# Mutations in a minibinder against a Planktothrix pentapeptide repeat protein

The target is a pentapeptide repeat-containing protein from Planktothrix sp., possibly a single domain of it.

Target sequence: MLTLIRTNLVEAKLEGADLLGANLQKANLRGANLKGADLSSANLIEADLSGADLRDTKFHSTTLRKANLKGADLSWSDLYQAFLEEAQFNNANLLNANLNNAKLEGTNFCGAIMPDGQKGKC

Starting binder sequence: MEKVIELPSGIEFDLKDFLVDVAAYLSGKDIEDLEIYKSLKSEEDREDFKALVEAFAKNEDVLKKLAEQ

Co-folded model of the target and the binder:
Amino acid sequence: MLTLIRTNLVEAKLEGADLLGANLQKANLRGANLKGADLSSANLIEADLSGADLRDTKFHSTTLRKANLKGADLSWSDLYQAFLEEAQFNNANLLNANLNNAKLEGTNFCGAIMPDGQKGKC
Amino acid sequence: MEKVIELPSGIEFDLKDFLVDVAAYLSGKDIEDLEIYKSLKSEEDREDFKALVEAFAKNEDVLKKLAEQ
């Protein structure tokens, strides 16, 4: 298992990266390019993904509890069965993202572009 | 902002220095001869570093992407 706990990956160029099942708990991925990456089954609890490019990223069954996704671009991402409890999607772009079966207790969508294009409530 | 790798103990080292050690490992150098390994004082930190090197060696895709930073 790839272990990157608390790792500083600010603005890292990780387009298309295979991060399946990686442990990224509390990692700093602020502004990283993760377009098209596979983060399925990864642990991103409390990770900072603010402003990251997450277009087309796979998040199948990924744990994002309390993660910071403020201003991230998750358009066309696949969050099927993701654990998003208390995650912060403030002002994020979720256009055409798949949120089916995701766990959303306490998730903050204030100002986000939701999958259908409507604005998330504050 | 400098990219770093952190062990569970909280010890940090430069990502580029870590990737040099991983490349040496992939070229056949023993773990015990890697520069970061030799700098670590505790057996627990050495075991954690060894596990991290081995995990990166098996994940060539991520290794190559980080090396291109």

Nothing here is measured in a laboratory: the structures are predictions, and each effect is judged by a computed score for the interface.

## 1. K3M and V62K

In the starting binder, the first reference, Lys3 hydrogen-bonds to the backbone of target Val10 and touches Ala12, while Val62 in helix 4 rests against target Leu2 and Leu19. Mutating both is predicted to impair binding, and no reliable pose emerges. Placing a charged lysine against two leucines is a plausible cause, though the mutations are not separated.

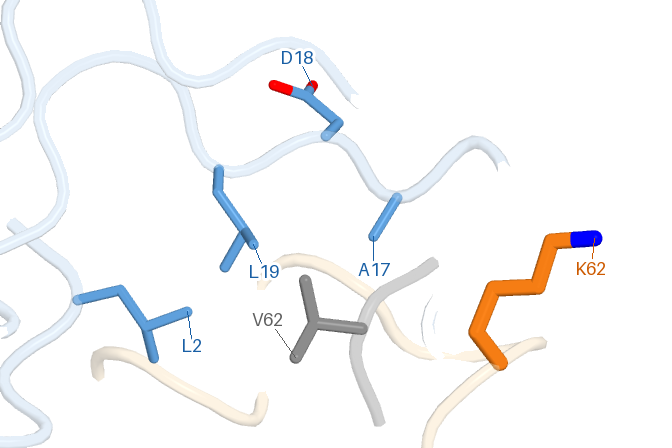
V62K, overlaid on the reference pose near target Leu2 and Leu19, with the old side chain gray, the new one orange and target residues blue. Here and below, any dashes link polar atoms that lie close in one sampled model; the text follows the consensus of the predictions, so the two can differ.

## 2. K3A and E6D

This candidate shortens both Lys3, beside target Val10 and Ala12, and Glu6, a strand residue that forms a salt bridge with target Arg6. Computed binding goes down, and the binder's placement is uncertain. Aspartate keeps the charge but may fall short of the arginine, while alanine offers little contact surface.

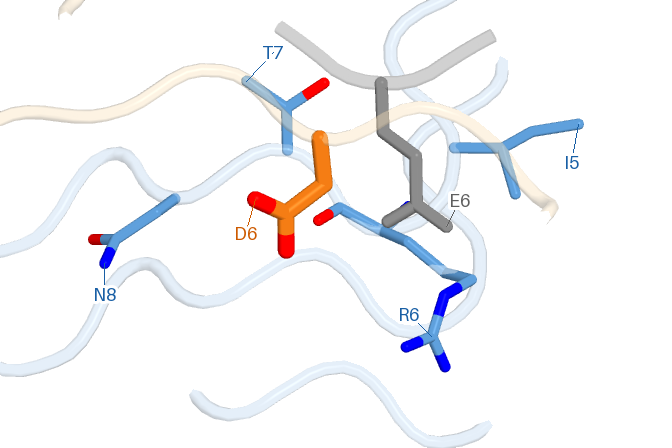
E6D beside target Ile5, Arg6, Thr7 and Asn8.

## 3. N59Y and D61Y

Binder Asn59, in the loop before helix 4, and Asp61, within that helix, both hydrogen-bond to the backbone of target Asp18. The double tyrosine candidate is inferior by the score and has no dependable pose. Two large rings probably cannot reproduce the close approach of small polar groups to a backbone.

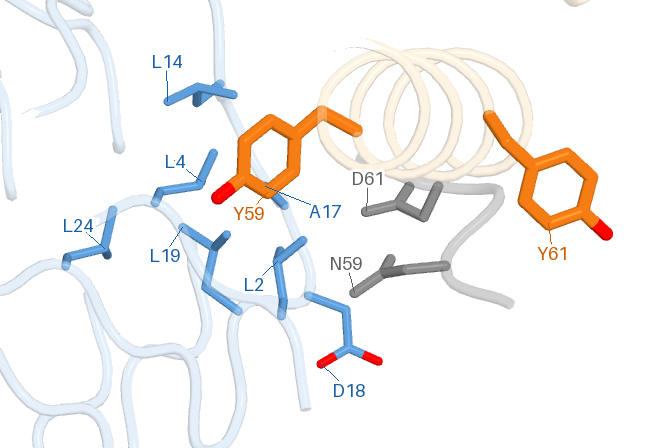
N59Y and D61Y near target Leu2, Ala17, Asp18 and Leu19.

## 4. V4A and A55L

Val4 in the binder's first strand shares a backbone hydrogen bond with target Asn8, and Ala55 in helix 3 grazes target Met1 and Leu2. These mutations are expected to reduce affinity. The predicted pose is unreliable, but alanine's weaker preference for strands and crowding by leucine are both possible reasons.

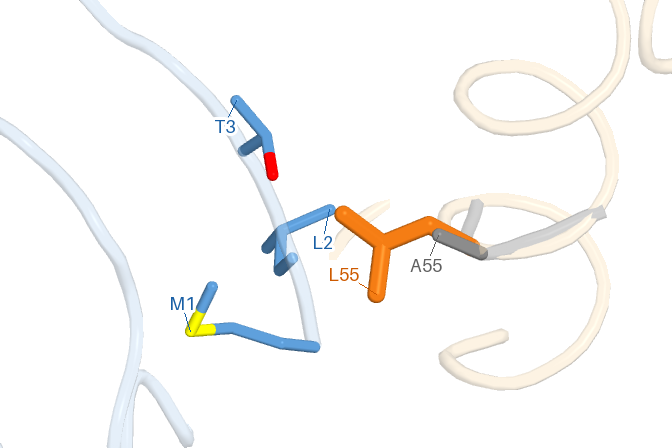
A55L, overlaid on the reference pose beside target Met1, Leu2 and Thr3.

## 5. E2L and A55L

Here A55L, next to the target's first residues, accompanies a mutation of binder Glu2, whose backbone hydrogen-bonds to target Asn8. The combination is computed to be unfavorable, again without a settled pose. Two losses sharing A55L suggest limited room at position 55, although neither isolates it.

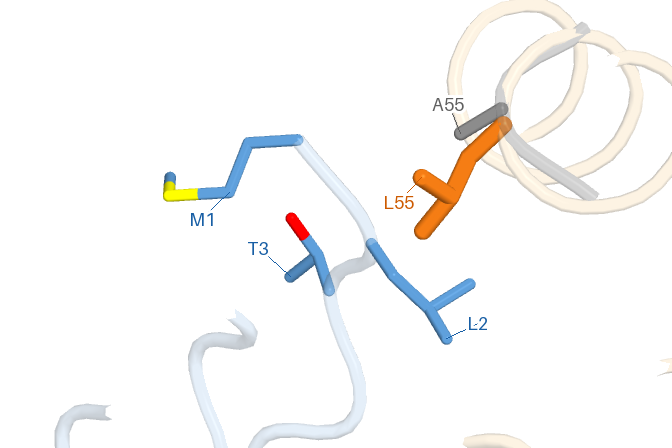
A55L, superimposed on the reference pose near target Met1, Leu2 and Thr3.

## 6. K3A and D61E

Binder Lys3 contacts target Val10 and Ala12, and Asp61 bonds to the backbone of target Asp18. With the first shortened and the second lengthened, computed binding falls and the docking is unclear. Alanine may leave a gap, and glutamate retains a negative charge near an acidic target residue.

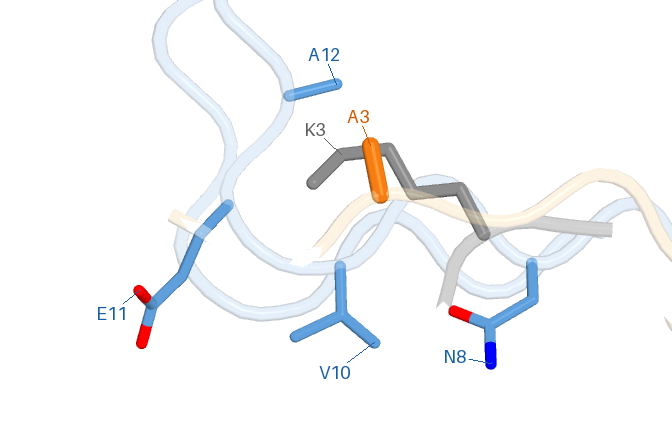
K3A beside target Asn8, Val10, Glu11 and Ala12.

## 7. K3M and D61N

The same two binder residues, Lys3 by target Val10 and Ala12 and Asp61 by target Asp18, now receive uncharged replacements of similar size. This is predicted to improve binding, and the candidate becomes the reference.

Met3 loses the hydrogen bond to target Val10 but still touches Ala12. Asn61 keeps its backbone bond and adds packing against target Ala17 and Asp18, while binder Met1 gains contact with target Glu11. Removing the charge near Asp18 may relieve repulsion, but either mutation could account for the gain. The result also strengthens the suspicion of V62K in candidate 1.

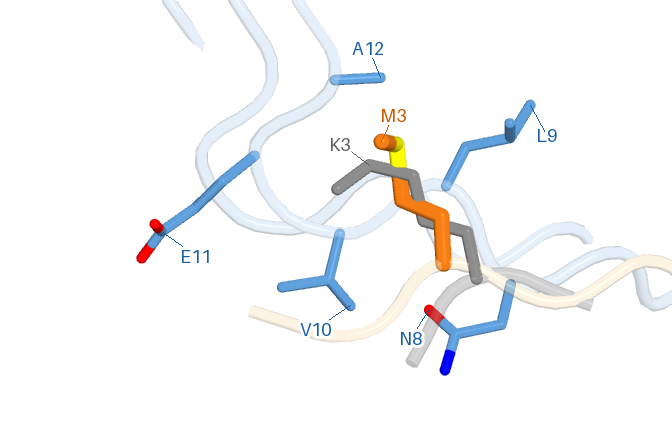
K3M among target Asn8, Leu9, Val10, Glu11 and Ala12.

## 8. L66P

Leu66, in helix 4 of the binder, lies against target Leu14. Proline here is expected to reduce affinity sharply, and no credible pose remains. It removes a leucine-to-leucine contact and lacks the amide hydrogen that a helix needs, so it probably disturbs neighboring contacts too.

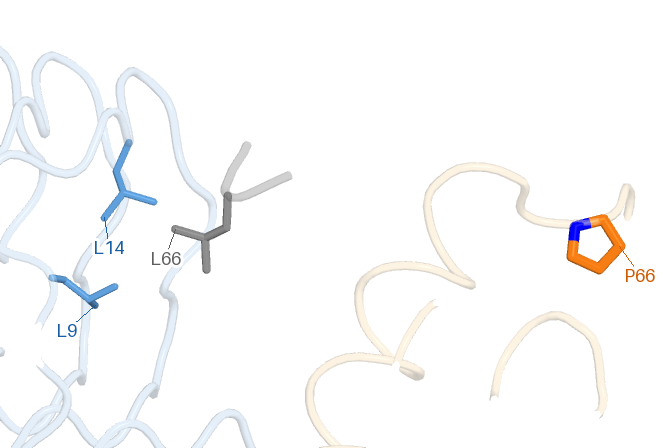
L66P, overlaid on the reference pose near target Leu9 and Leu14.

## 9. V4T

In the reference, binder Val4 touches target Asn8 as well as pairing with its backbone. With threonine, computed binding goes up substantially, and V4T is carried forward.

The backbone bond persists, but the packing on Asn8 disappears, as does the contact between binder Met1 and target Glu11. These changes do not explain the gain. Threonine keeps valine's branched, strand-favoring shape, and its hydroxyl may better suit the polar surroundings.

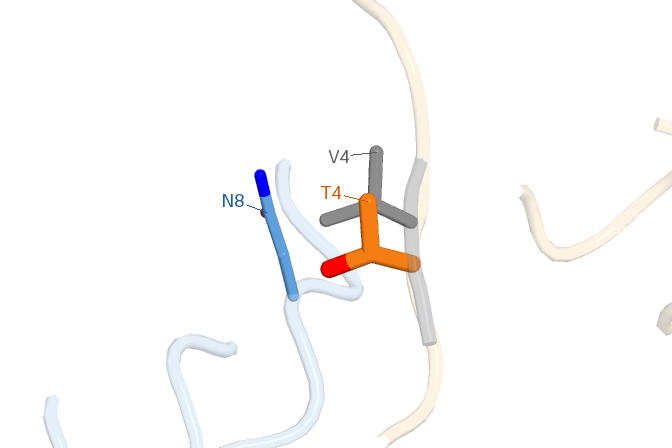
V4T beside target Asn8.

## 10. T4R and N59Q

Binder Thr4 pairs with the backbone of target Asn8, and Asn59 now touches target Leu2 while bonding to the backbone of Asp18. Lengthening both is computed to be strongly unfavorable. Arg4 preserves the backbone pairing, but Gln59 loses both interactions and only brushes Asp18. Glutamine may be too long for this spot, and arginine may also contribute by giving up threonine's compact shape.

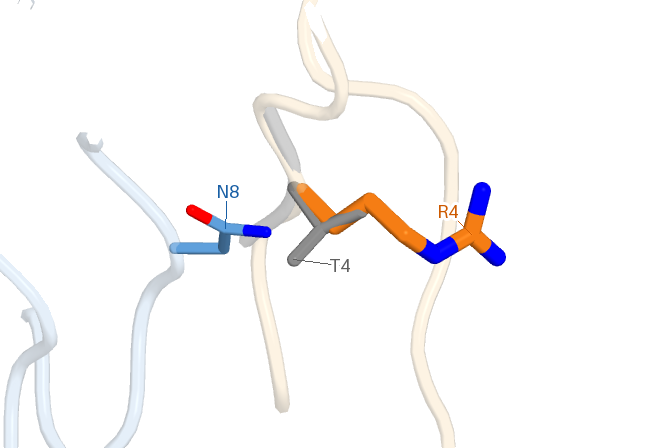
T4R beside target Asn8.

## 11. L7A and L52F

Both binder leucines make marginal contacts, Leu7 in the first strand with target Arg6 and Leu52 in helix 3 with target Thr3. The candidate is far inferior by the score. Phe52 settles against Thr3, but Ala7 has no consistent target contact. Binder Met3 also loses target Leu9, and Asn59 loses its bond to target Asp18. Losses away from the mutated sites suggest that the binder shifts, through either the added ring or the shortened leucine.

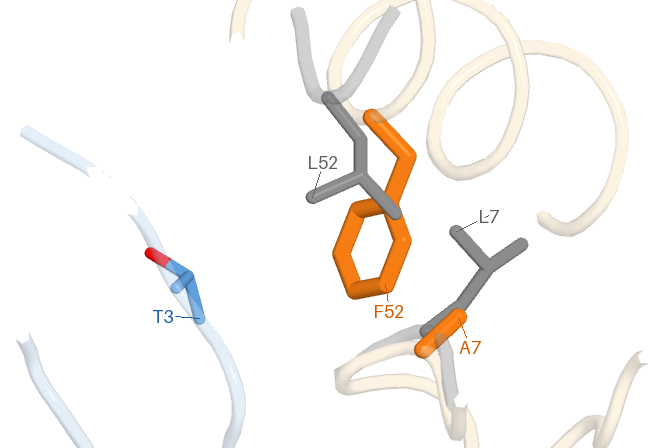
L52F and L7A, shown with target Thr3.

## 12. L52F and Q69M

This candidate pairs L52F, at the light contact with target Thr3, with a mutation of the binder's terminal Gln69, which touches target Ala12 and Lys13 and hydrogen-bonds to the Lys13 backbone. Predicted binding drops steeply. Phe52 again packs against Thr3, and Met69 keeps both packing contacts but not the hydrogen bond. That missing bond may matter, though L52F is now common to two large losses.

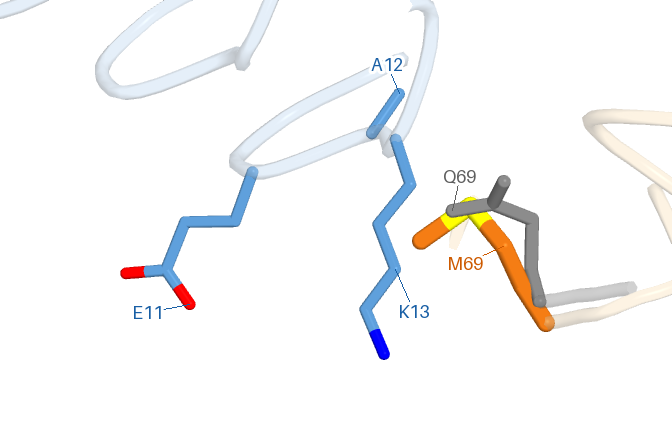
Q69M near target Glu11, Ala12 and Lys13.

## 13. N59G and K65M

Binder Asn59 contacts target Leu2 and Asp18. Lys65, in helix 4, lies along target Leu14 through Ala17 and hydrogen-bonds to the backbone of Glu15. The two mutations are predicted to impair binding severely, leaving the pose undetermined. Neither glycine nor methionine can donate a side-chain hydrogen bond, so two links to the target backbone are probably lost together.

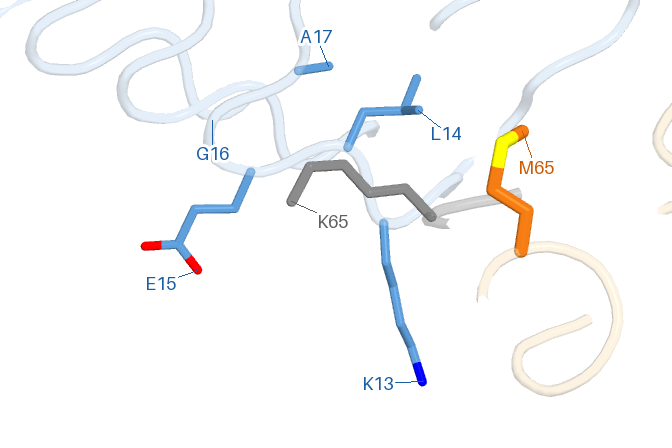
K65M, overlaid on the reference pose along target Leu14, Glu15, Gly16 and Ala17.

## 14. T4K

Binder Thr4, the backbone partner of target Asn8, is now mutated alone. Lysine is expected to reduce affinity greatly. It keeps the backbone bond and even adds packing on Asn8, so the contacts do not account for the loss. Together with T4R, this suggests that a long, positively charged side chain suits this strand position less well than a short, branched one.

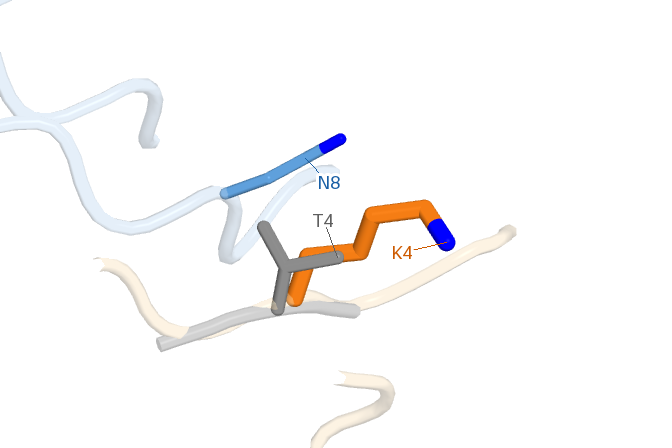
T4K beside target Asn8.

## 15. M1L and K65E

Binder Met1 only skims target Val10, whereas Lys65 runs along target Leu14 through Ala17 and bonds to the Glu15 backbone. Computed binding goes down markedly, with no trustworthy pose. The charge reversal is the likelier cause, since glutamate cannot donate that hydrogen bond and brings a negative charge near target Glu15, but M1L is not excluded.

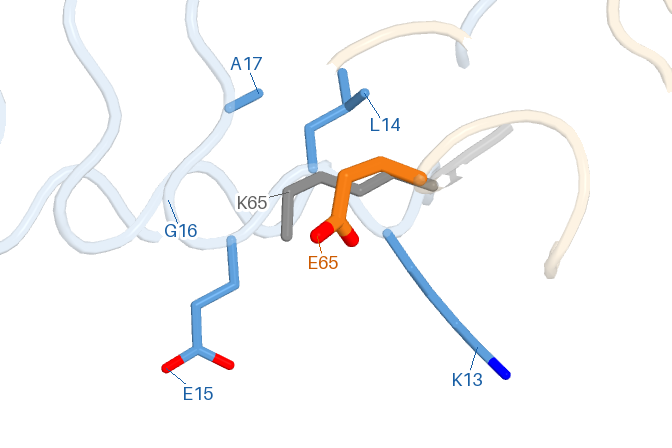
K65E near target Lys13, Leu14, Glu15 and Ala17.

## 16. M1Y and M3T

In the binder's opening loop, Met1 is in slight contact with target Val10, and Met3 now lies against target Asn8, Leu9 and Ala12. The pair of mutations is computed to be highly unfavorable, and the binder cannot be placed with confidence. Threonine may be too short to cover methionine's patch, and the tyrosine ring may fit poorly.

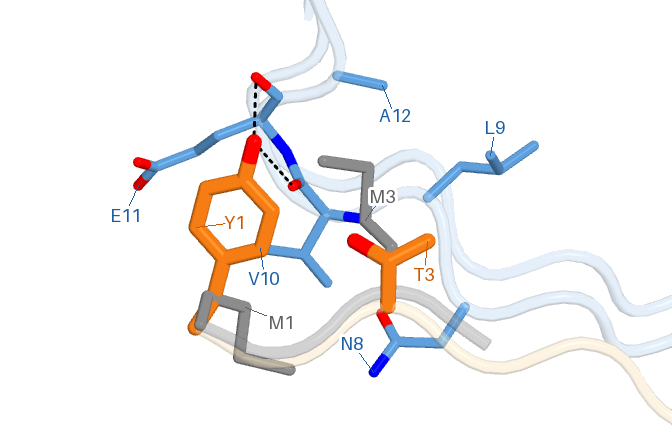
M1Y and M3T near target Asn8, Leu9, Val10 and Ala12.

## 17. N61T and L66A

Both sites are in binder helix 4: Asn61 touches target Ala17 and Asp18 and bonds to the Asp18 backbone, while Leu66 meets target Leu14. This candidate scores far below the reference and yields no reliable pose. Threonine may miss the hydrogen bond and alanine gives up most of the hydrophobic surface, potentially loosening the helix at two points.

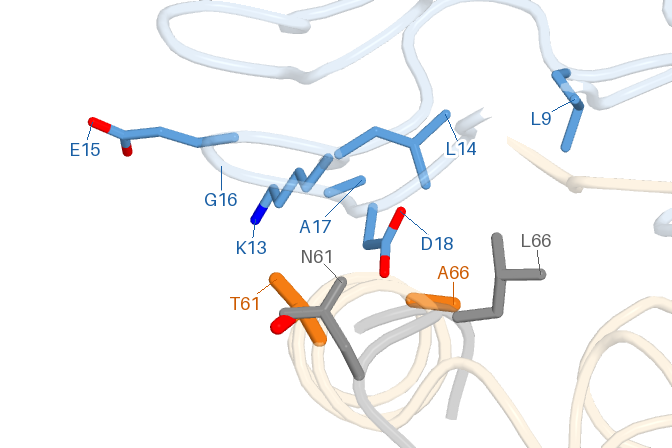
N61T and L66A near target Leu9, Leu14, Ala17 and Asp18.

## 18. M1E and A55S

Binder Met1 and Ala55 each touch the target lightly, the first at Val10 and the second at the target's Met1 and Leu2. These mutations are expected to enhance affinity, and both enter the reference.

Glu1 forms a salt bridge with target Arg30, hydrogen-bonds to Asn8 and packs against Val10. Ser55 stays peripheral, brushing the target's first three residues. Binder Leu66 gains target Leu9, although Asn59 loses its bond to target Asp18 and Asn61 its contact with target Ala17. The new charge pair is the most apparent explanation, but its effect is not separated from that of serine.

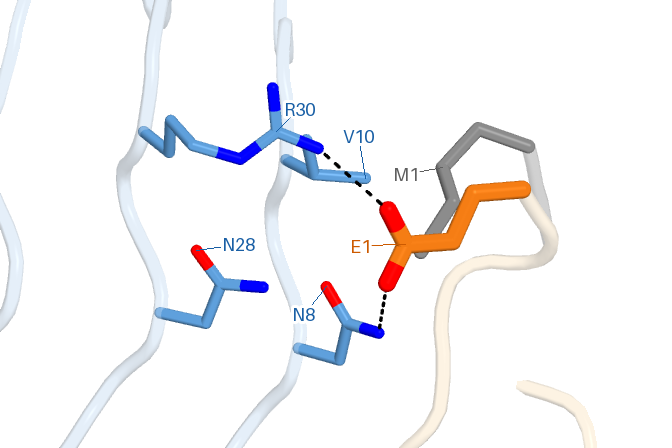
M1E near target Asn8, Val10, Asn28 and Arg30.

## 19. F56Y

Phe56, in binder helix 3, rests on target Leu2 and Leu4. Adding a hydroxyl to its ring is predicted to impair binding considerably, so the reference is unchanged. Tyr56 keeps both leucine contacts and adds a hydrogen bond to the backbone of target Thr3, but binder Leu66 loses target Leu9 and Leu14. Accommodating the hydroxyl may shift the binder and sacrifice packing on helix 4.

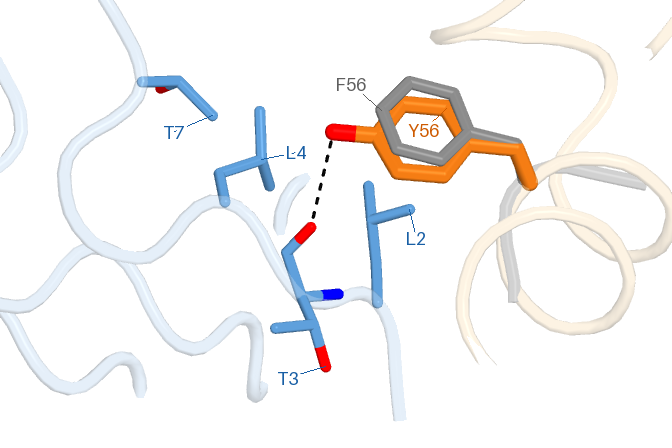
F56Y among target Leu2, Thr3, Leu4 and Thr7.

## The best design

Candidate 18 is the best overall, carrying M1E, K3M, V4T, A55S and D61N. It is far superior to the starting binder by the score, and its interface is predicted with confidence.

Final binder sequence: EEMTIELPSGIEFDLKDFLVDVAAYLSGKDIEDLEIYKSLKSEEDREDFKALVESFAKNENVLKKLAEQ

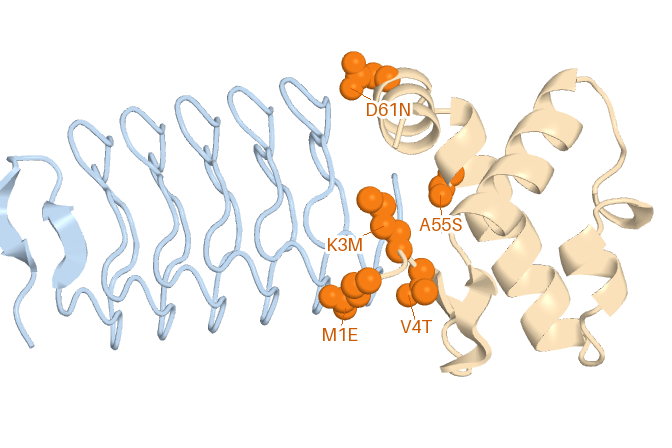
The whole final complex, with the target pale blue, the binder pale orange and side chains that differ from the start as orange spheres.

## What the predictions favor

The modelled interface follows the target's first nineteen residues, with an added link to Arg30. Along the binder's opening loop and strand, the predictions favor threonine at position 4, paired with the backbone of target Asn8, and methionine at position 3, covering target Asn8, Leu9 and Ala12. Glutamates at binder positions 1 and 6 meet target Arg30 and Arg6.

On the helices, the preferred design places nonpolar side chains against the target's leucines: Phe56 on Leu2 and Leu4, Val62 on Leu2 and Leu19, and Leu66 on Leu9 and Leu14. Hydrogen-bond donors at binder Asn61, Lys65 and Gln69 engage the target backbone at Asp18, Glu15 and Lys13, respectively. Binder position 55 stays small, and Leu52 and Asn59 are best retained.

The clearest things to avoid, each predicted from a single mutation, are lysine at binder position 4, tyrosine at 56 and proline at 66. Paired mutations argue more tentatively against extra bulk at 52, 55 and 59, a charge at 62, acidic residues at 61 and 65, and shorter side chains at 3, 6, 7 and 66. An added contact is not enough in itself, since T4K and F56Y each gain one while computed binding falls sharply.